The target is a biotin/lipoyl-containing protein from Pseudonocardia.

Target sequence: MAETPIRMPKLSMTMEEGEFADWLVAPGDTVTKGTPLAVVLTDKVEMEIESEVTGTVTRLTAAEGDVVPVGGPLGYVDATDEDGLGDLDDLLS

Starting nanobody, numbered sequentially along the chain: EVQLVESGGGLVQPGGSLRLSCAASGRTFGILEAGWFRQAPGKGRELVASILALTGIKYYPDSVEGRFTISRDNAKRMVYLQMNSLRAEDTAVYYCAALVLDFGGTSTYYWGQGTQVTVSS

The predicted pose of the binder on its target:
Amino acid sequence: MAETPIRMPKLSMTMEEGEFADWLVAPGDTVTKGTPLAVVLTDKVEMEIESEVTGTVTRLTAAEGDVVPVGGPLGYVDATDEDGLGDLDDLLS
Amino acid sequence: EVQLVESGGGLVQPGGSLRLSCAASGRTFGILEAGWFRQAPGKGRELVASILALTGIKYYPDSVEGRFTISRDNAKRMVYLQMNSLRAEDTAVYYCAALVLDFGGTSTYYWGQGTQVTVSS
């Protein structure tokens, strides 16, 4: 069982952290690559974060109003499929 | 994919001015911000101006505030850097950059090849 973190993306060139706004999914939900998971924002940009993997949402660690550094975890997905065989190399390294 | 091509660099005397241009081609969606970075010999790459694609809000660090101005022409897909009151410390390779949001929520920088600016007394 390998959890894949959902991370805060860099949304502007000066961004060091972002504000978590809302989850669009709940623990136990099944997601696929491209499924919208969450909304995050900076002073000037609001964006949806999409899943990079297919799997089951396991943990939601960020809450509305949380300030999270770029690259910091927001939540986790348990990747359960093999349609991303290239991801296996990442897991083994 | 975004392709960026800079022009307008050169040799200029202290106190002088230059205008850099950046032509963008390729992908038009997902572009979050455009900007200019510079890198002097032996130093890291430094952001000197940026403009948010959606709102047009601009940013400058203290070292260039009041001297540099970023602007854009969306119809021509151009980004400009007007550099005034140039100093020897502004000598660097200047890079146009775009920050682009890809599928999966990952963002990626795209860079031009760079254009040399030399301020020589």
């Amino acid at each position: 069982m390998a959890e894949t973190p959902i991370r805060m993306p860099k949304l502007s060139m000066t961004m060091e952290e972002g504000e978590f706004a809302d989850w669009l999914v709940a623990p136990g939900d099944t997601v696929t690559k491209g499924t919208p998971l969450a909304v995050v924002l900076t002073d000037k940009v609001e964006m949806e974060i999409e899943s990079e993997v297919t799997g089951t949402v396991t943990r939601l660690t960020a809450a509305e109003g949380d300030v999270v550094p770029v690259g910091g975890p927001l939540g986790y997905v348990d990747a359960t499929d093999e349609d991303g065989l290239g991801d296996l190399d990442d897991l083994l390294s | 994919e975004v392709q960026l091509v800079e022009s307008g660099g050169g040799l200029v005397q202290p106190g002088g001015s230059l205008r850099l241009s950046c032509a963008a081609s390729g992908r038009t969606f997902g572009i979050l911000e455009a900007g200019w970075f510079r890198q002097a010999p032996g130093k890291g790459r430094e952001l000197v101006a940026s403009i948010l694609a959606l709102t047009g809000i601009k940013y400058y660090p203290d070292s260039v505030e009041g001297r540099f101005t970023i602007s854009r022409d969306n119809a021509k897909r151009m980004v400009y850097l007007q550099m005034n009151s140039l100093r020897a410390e502004d000598t660097a390779v200047y890079y146009c950059a775009a920050l682009v949001l890809d599928f999966g929520g990952t963002s990626t920088y795209y860079w031009g090849q760079g254009t040399q600016v030399t301020v020589s007394s």

All structures and binding effects described here were computed, and none was measured in a laboratory.

The first design combined S50G, L101F, G105F and Y109M in the binder. S50, in CDR2, had grazed the target's M13. In CDR3, L101 had packed against the target's M47, G105 had lightly touched its P9 and E50, and Y109 had rested on its K10 and M13. The calculation disfavored the combination, so the starting nanobody remained the baseline. No reliable binding pose emerged. Two new phenyl rings may have crowded the interface while the loss of the tyrosine ring weakened existing packing, but the four effects could not be separated.

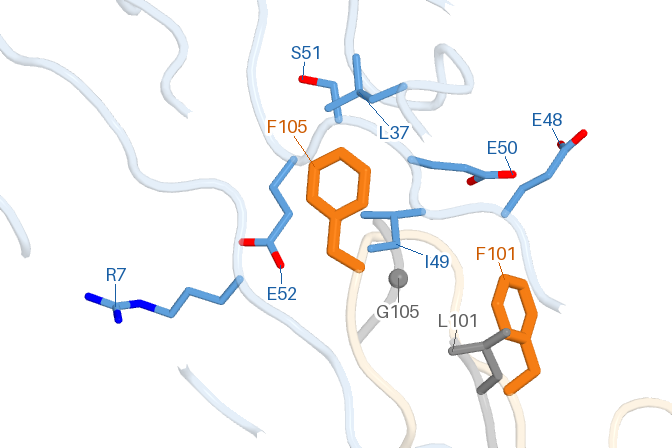
G105F and L101F are overlaid on the baseline pose near target residues E48 to E52, with old side chains in gray, new ones in orange and the target's residues in blue. These views use one predicted model apiece and draw its polar contacts as dashes; the text counts only contacts that most of the models share.

The next design carried E33Q, A34G and G35V in CDR1, with A98V in CDR3. The binder's E33 had packed on the target's S12 and M13 and hydrogen-bonded to the M13 backbone, while the other three residues had only brushed M13. This set was strongly disfavored and was dropped. The binder could not be placed with confidence. Because all four positions bordered the same methionine, the mutations probably reshaped the space it occupied, with the valines adding bulk where small residues had been.

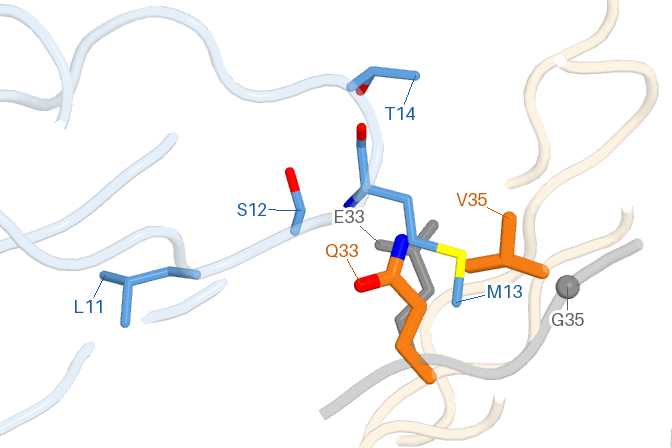
E33Q and G35V are overlaid on the baseline pose beside target residues L11, S12, M13 and T14.

L32R, A34G, A97R and F103D were then tried together. The binder's L32 had packed on the target's L11, A34 and A97 had sat at the edge of M13, and F103 had made slight contact with E50. The calculation came out heavily against this design, and the baseline stood. Again there was no dependable pose. Arginines next to a leucine and a methionine would have brought charge into nonpolar surroundings, and an aspartate near the target's E50 could have been repelled. Any of these might have contributed.

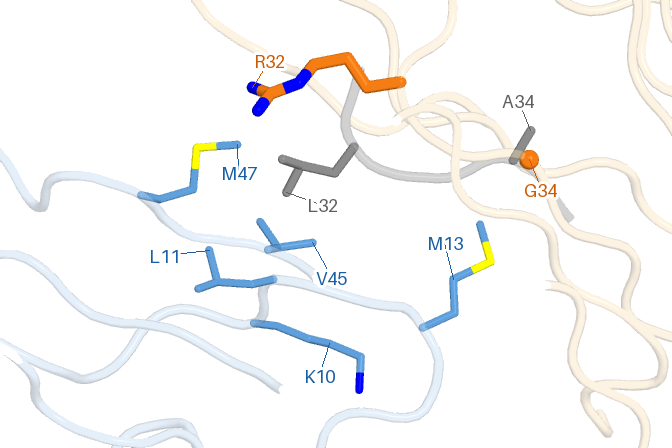
L32R and A34G are overlaid on the baseline pose near target residues L11, M13, V45 and M47.

A single CDR2 mutation, I57K, replaced an isoleucine that had just reached the target's K44. It was neither favored nor disfavored, and it was not kept. The lysine made no consistent contact with the target. Position 57 apparently lay far enough toward the rim for a long, charged side chain to stay in solvent.

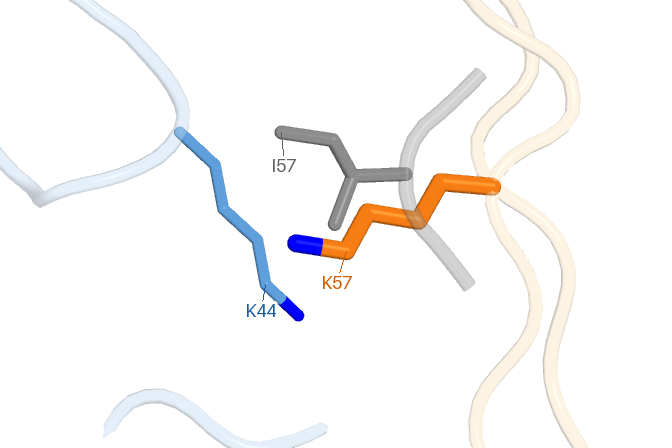
I57K is shown with the target's K44.

Another design paired A34L in CDR1 with L52Y in CDR2. The alanine had grazed the target's M13, and the leucine had packed on its K44. The calculation favored the pair, which became the new baseline.

The binder's L34 still only brushed M13, but Y52 now packed on the target's S12, K44 and V45 and hydrogen-bonded to the backbone of L11. The binder's E33 also gained a salt bridge to K44. Tyrosine suits a site with both nonpolar surface and exposed backbone, because its ring can lie against the former while its hydroxyl bonds to the latter. The contacts pointed to L52Y as the likelier contributor, though neither mutation was tested alone.

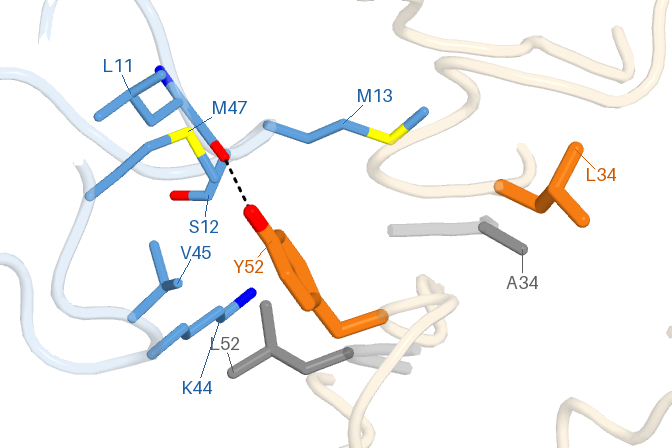
L52Y and A34L are shown with target residues L11, S12, M13, K44 and V45.

Four CDR3 mutations followed: L99A, F103W, T106N and S107D. L99 had packed across the target's K10, S12 and M13, and S107 had hydrogen-bonded to the K10 backbone. T106 had only skimmed the target's E52 in this baseline, and F103 had no stable partner. The design was strongly disfavored by the calculation and was set aside. It yielded no trustworthy pose. Trimming leucine to alanine would have removed nonpolar surface from the middle of the interface, and aspartate, which normally cannot donate a side-chain hydrogen bond, may not have replaced the serine's link.

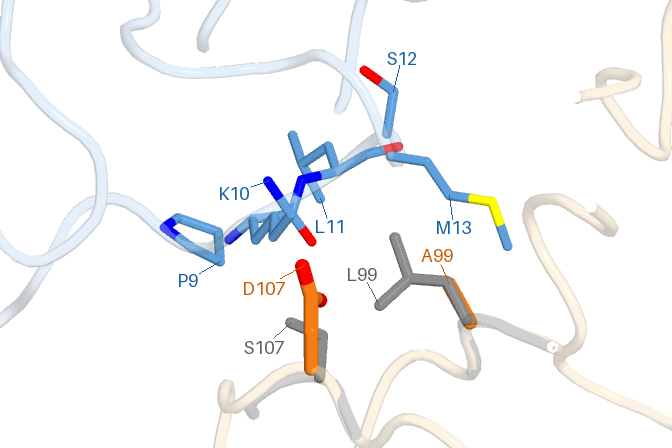
L99A and S107D are overlaid on the baseline pose along target residues P9 to M13.

L101I, made alone, altered a CDR3 leucine that by then only lightly touched the target's L11 and M47. The calculation was essentially indifferent, and the baseline kept its leucine. The isoleucine still grazed L11 but no longer reached M47. With so little packing at stake, the two isomers seemed interchangeable.

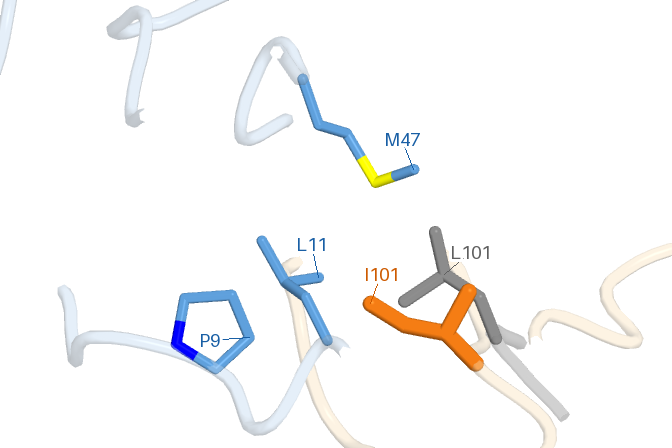
L101I is shown among target residues P9, L11 and M47.

The next combination was E33Y, F103W, G104K and T106H. The binder's E33 had held the target through packing on S12 and M13, a hydrogen bond to the M13 backbone and the salt bridge to K44. G104 had skimmed the target's E50, S51 and E52, T106 had brushed E52, and F103 had no steady contact. These mutations were disfavored by a wide margin and were discarded. No confident pose was found. Tyrosine could not have preserved the salt bridge and may have been too large for the site, although the three CDR3 mutations could also have been responsible.

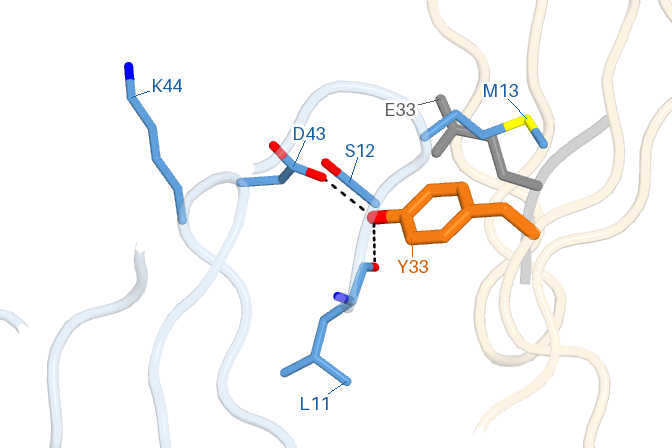
E33Y is shown with target residues L11, S12, M13, D43 and K44.

L54I changed a CDR2 residue that had no lasting contact with the target. The calculation showed no real preference, so the baseline was unchanged. The isoleucine also stayed clear of the target, as might be expected for a conservative swap outside the interface.

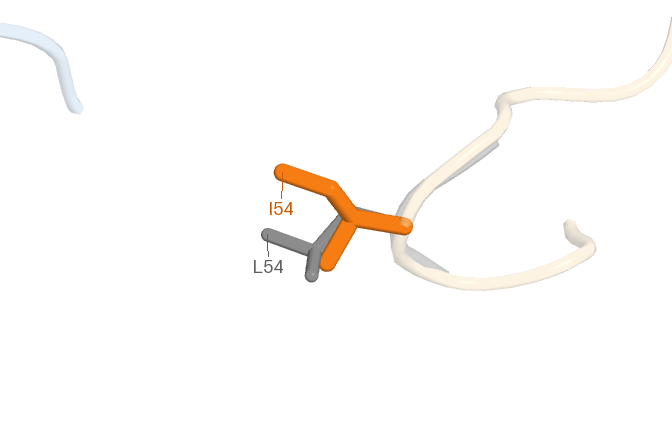
L54I is shown with no target residue near enough to be drawn.

G30S in CDR1 was then combined with L101I, F103P and G105S in CDR3. Neither G30 nor F103 had engaged the target consistently. L101 had grazed the target's L11 and M47, and G105 had grazed its P9, E50 and E52. This design was favored by the calculation, and all four mutations passed into the baseline.

The binder's S105 packed on the target's I49 and hydrogen-bonded to the backbone of E50, and the neighboring G104 gained a backbone hydrogen bond to E50 as well. P103 lightly touched that same residue, I101 brushed L11, and S30 remained away from the target. The loop seemed to have settled against the target's strand, perhaps helped by proline restricting its shape. L101I had been neutral alone and S30 made no steady contact, so positions 103 and 105 were the more plausible source of the gain.

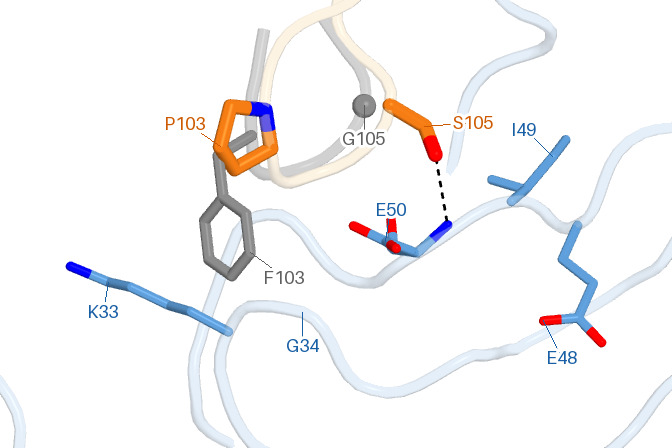
G105S and F103P are shown with target residues E48, I49 and E50.

I101V and Y109L came next. The binder's I101 had been in slight contact with the target's L11, while Y109 had packed on K10 and M13. The calculation strongly disfavored the pair, and neither was retained. V101 grazed K10 and L11, but L109 lost K10 and barely reached M13. The backbone hydrogen bond from the binder's G104 to the target's E50 also disappeared. Leucine probably could not span the two long side chains as the flat ring had, though the valine may have shared in unsettling the loop.

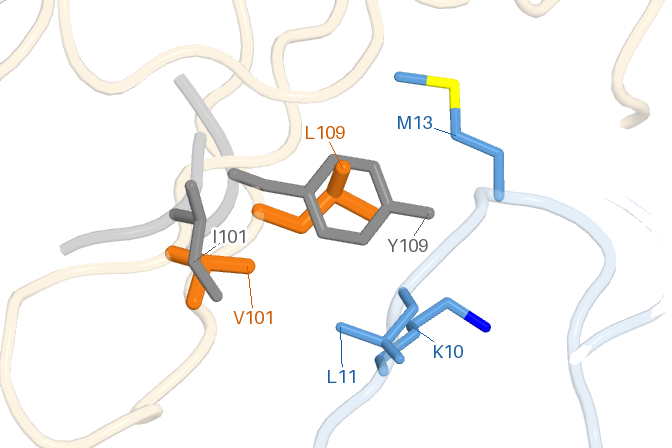
Y109L and I101V are shown with target residues K10, L11 and M13.

S107T added a methyl group to the CDR3 serine that had hydrogen-bonded to the backbone of the target's K10. The mutation was favored, and this design took over as the baseline. Threonine kept the hydrogen bond, while the binder's L99 stopped packing on K10, so the contacts did not explain the gain. One possibility is that the branched side chain steadied the loop while preserving the hydroxyl.

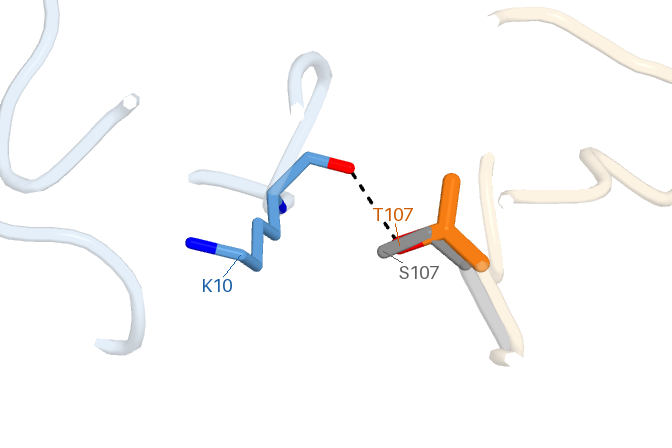
S107T is shown beside the target's K10.

A further design joined L32Y with Y109N. The binder's L32 had packed on the target's L11, and Y109 on its K10 and M13. It was heavily disfavored by the calculation and went no further. The complex had no reliable pose. Both mutations disturbed established packing, one by putting a larger ring against L11 and the other by replacing a ring with a short polar group, so either could have been the cause.

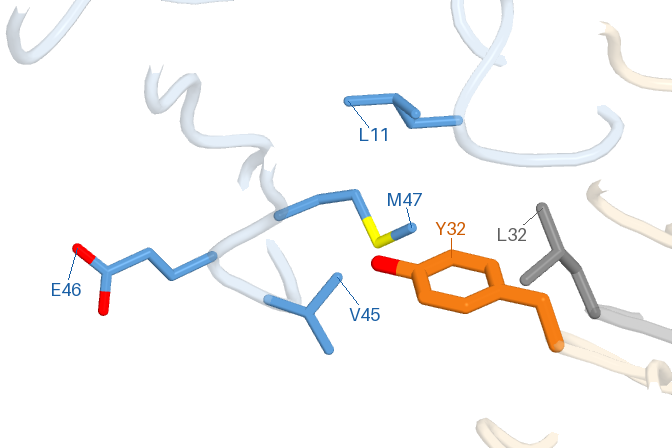
L32Y is shown near target residues L11, V45, E46 and M47.

I57E and Y109Q were also tested as a pair. The binder's I57 had skimmed the target's D43 and K44, and Y109 had covered K10 and M13. The calculation disfavored this design, leaving the baseline in place. E57 only grazed K44, without forming a salt bridge, and Q109 packed on M13 but lost K10. A new hydrogen bond from the binder's S105 to the backbone of the target's E48 did not make up the difference. Since position 57 had tolerated lysine, the missing tyrosine was the likelier cause, although glutamate near the target's D43 may also have been unfavorable.

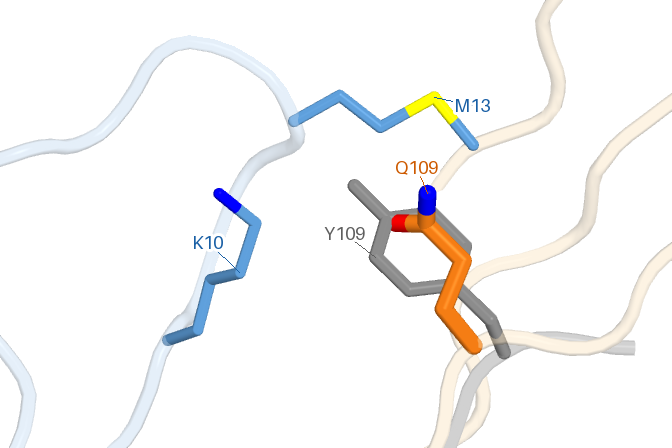
Y109Q is shown with target residues K10 and M13.

G35S gave a side chain to the CDR1 glycine that had lightly touched the target's M13. Even on its own, this mutation was strongly disfavored, and the glycine stayed. No confident pose remained. The methionine probably needed the room that glycine left open, which would also fit the result of the design containing G35V.

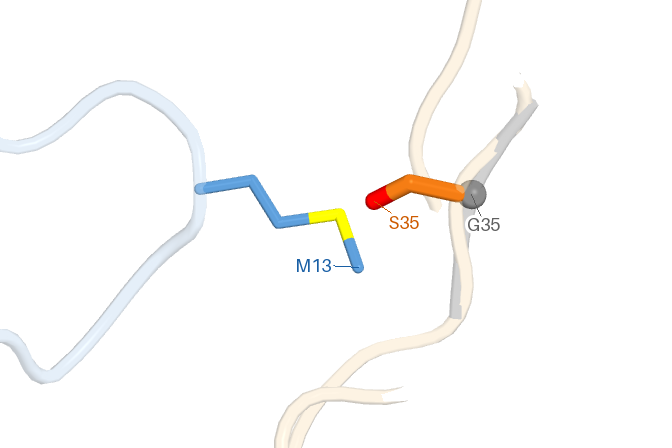
G35S is overlaid on the baseline pose next to the target's M13.

A97F enlarged a CDR3 alanine that had also just touched the target's M13. The calculation weighed heavily against it, and it was not adopted. The binder again lacked a dependable pose. A phenyl ring likely filled space needed by the methionine, as arginine may have done earlier at this position. A light contact can therefore mark the wall of a pocket with no room to spare.

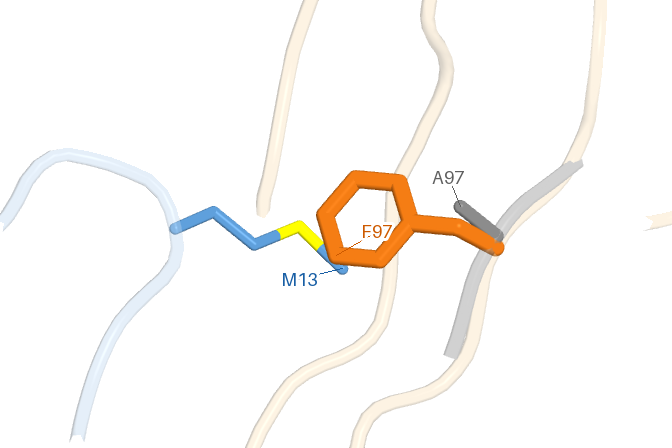
A97F is overlaid on the baseline pose next to the target's M13.

The best design overall was the baseline established by S107T, which carried G30S, A34L, L52Y, L101I, F103P, G105S and S107T. The calculation strongly favored it over the starting nanobody and modelled its interface with confidence.

Final sequence: EVQLVESGGGLVQPGGSLRLSCAASGRTFSILELGWFRQAPGKGRELVASIYALTGIKYYPDSVEGRFTISRDNAKRMVYLQMNSLRAEDTAVYYCAALVIDPGSTTTYYWGQGTQVTVSS

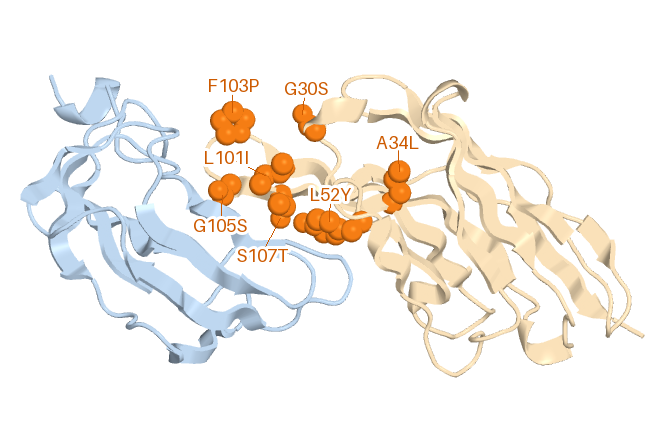
The whole final complex is shown with the target in pale blue, the binder in pale orange and the side chains that differ from the start as orange spheres.

Against this target, the predictions favored a binder that enclosed the loop from K10 to T14, above all M13. The binder's F37, L47, L99 and Y109 supplied large nonpolar surfaces around that methionine, while L32 covered the target's L11 and Y59 its T14. F37, L47 and Y59 were never varied, so their roles rested on the modelled contacts alone. The favored polar partners were glutamate at binder position 33, for the target's M13 backbone and K44, tyrosine at 52, for its L11 backbone and nearby packing, and threonine at 107, for its K10 backbone. A second anchor came from the binder's G104 and S105, which followed a proline and bonded to the target's strand at E50.

The clearest things to avoid were a side chain at binder position 35 and bulk at 97. Every design that replaced the binder's L32, E33, L99 or Y109 was also disfavored, though always with other mutations present. Single swaps at 54, 57 and 101 made little difference. Overall, the predictions favored leaving room for the target's M13, preserving the packing around it, and adding hydrogen bonds to the target's exposed backbone.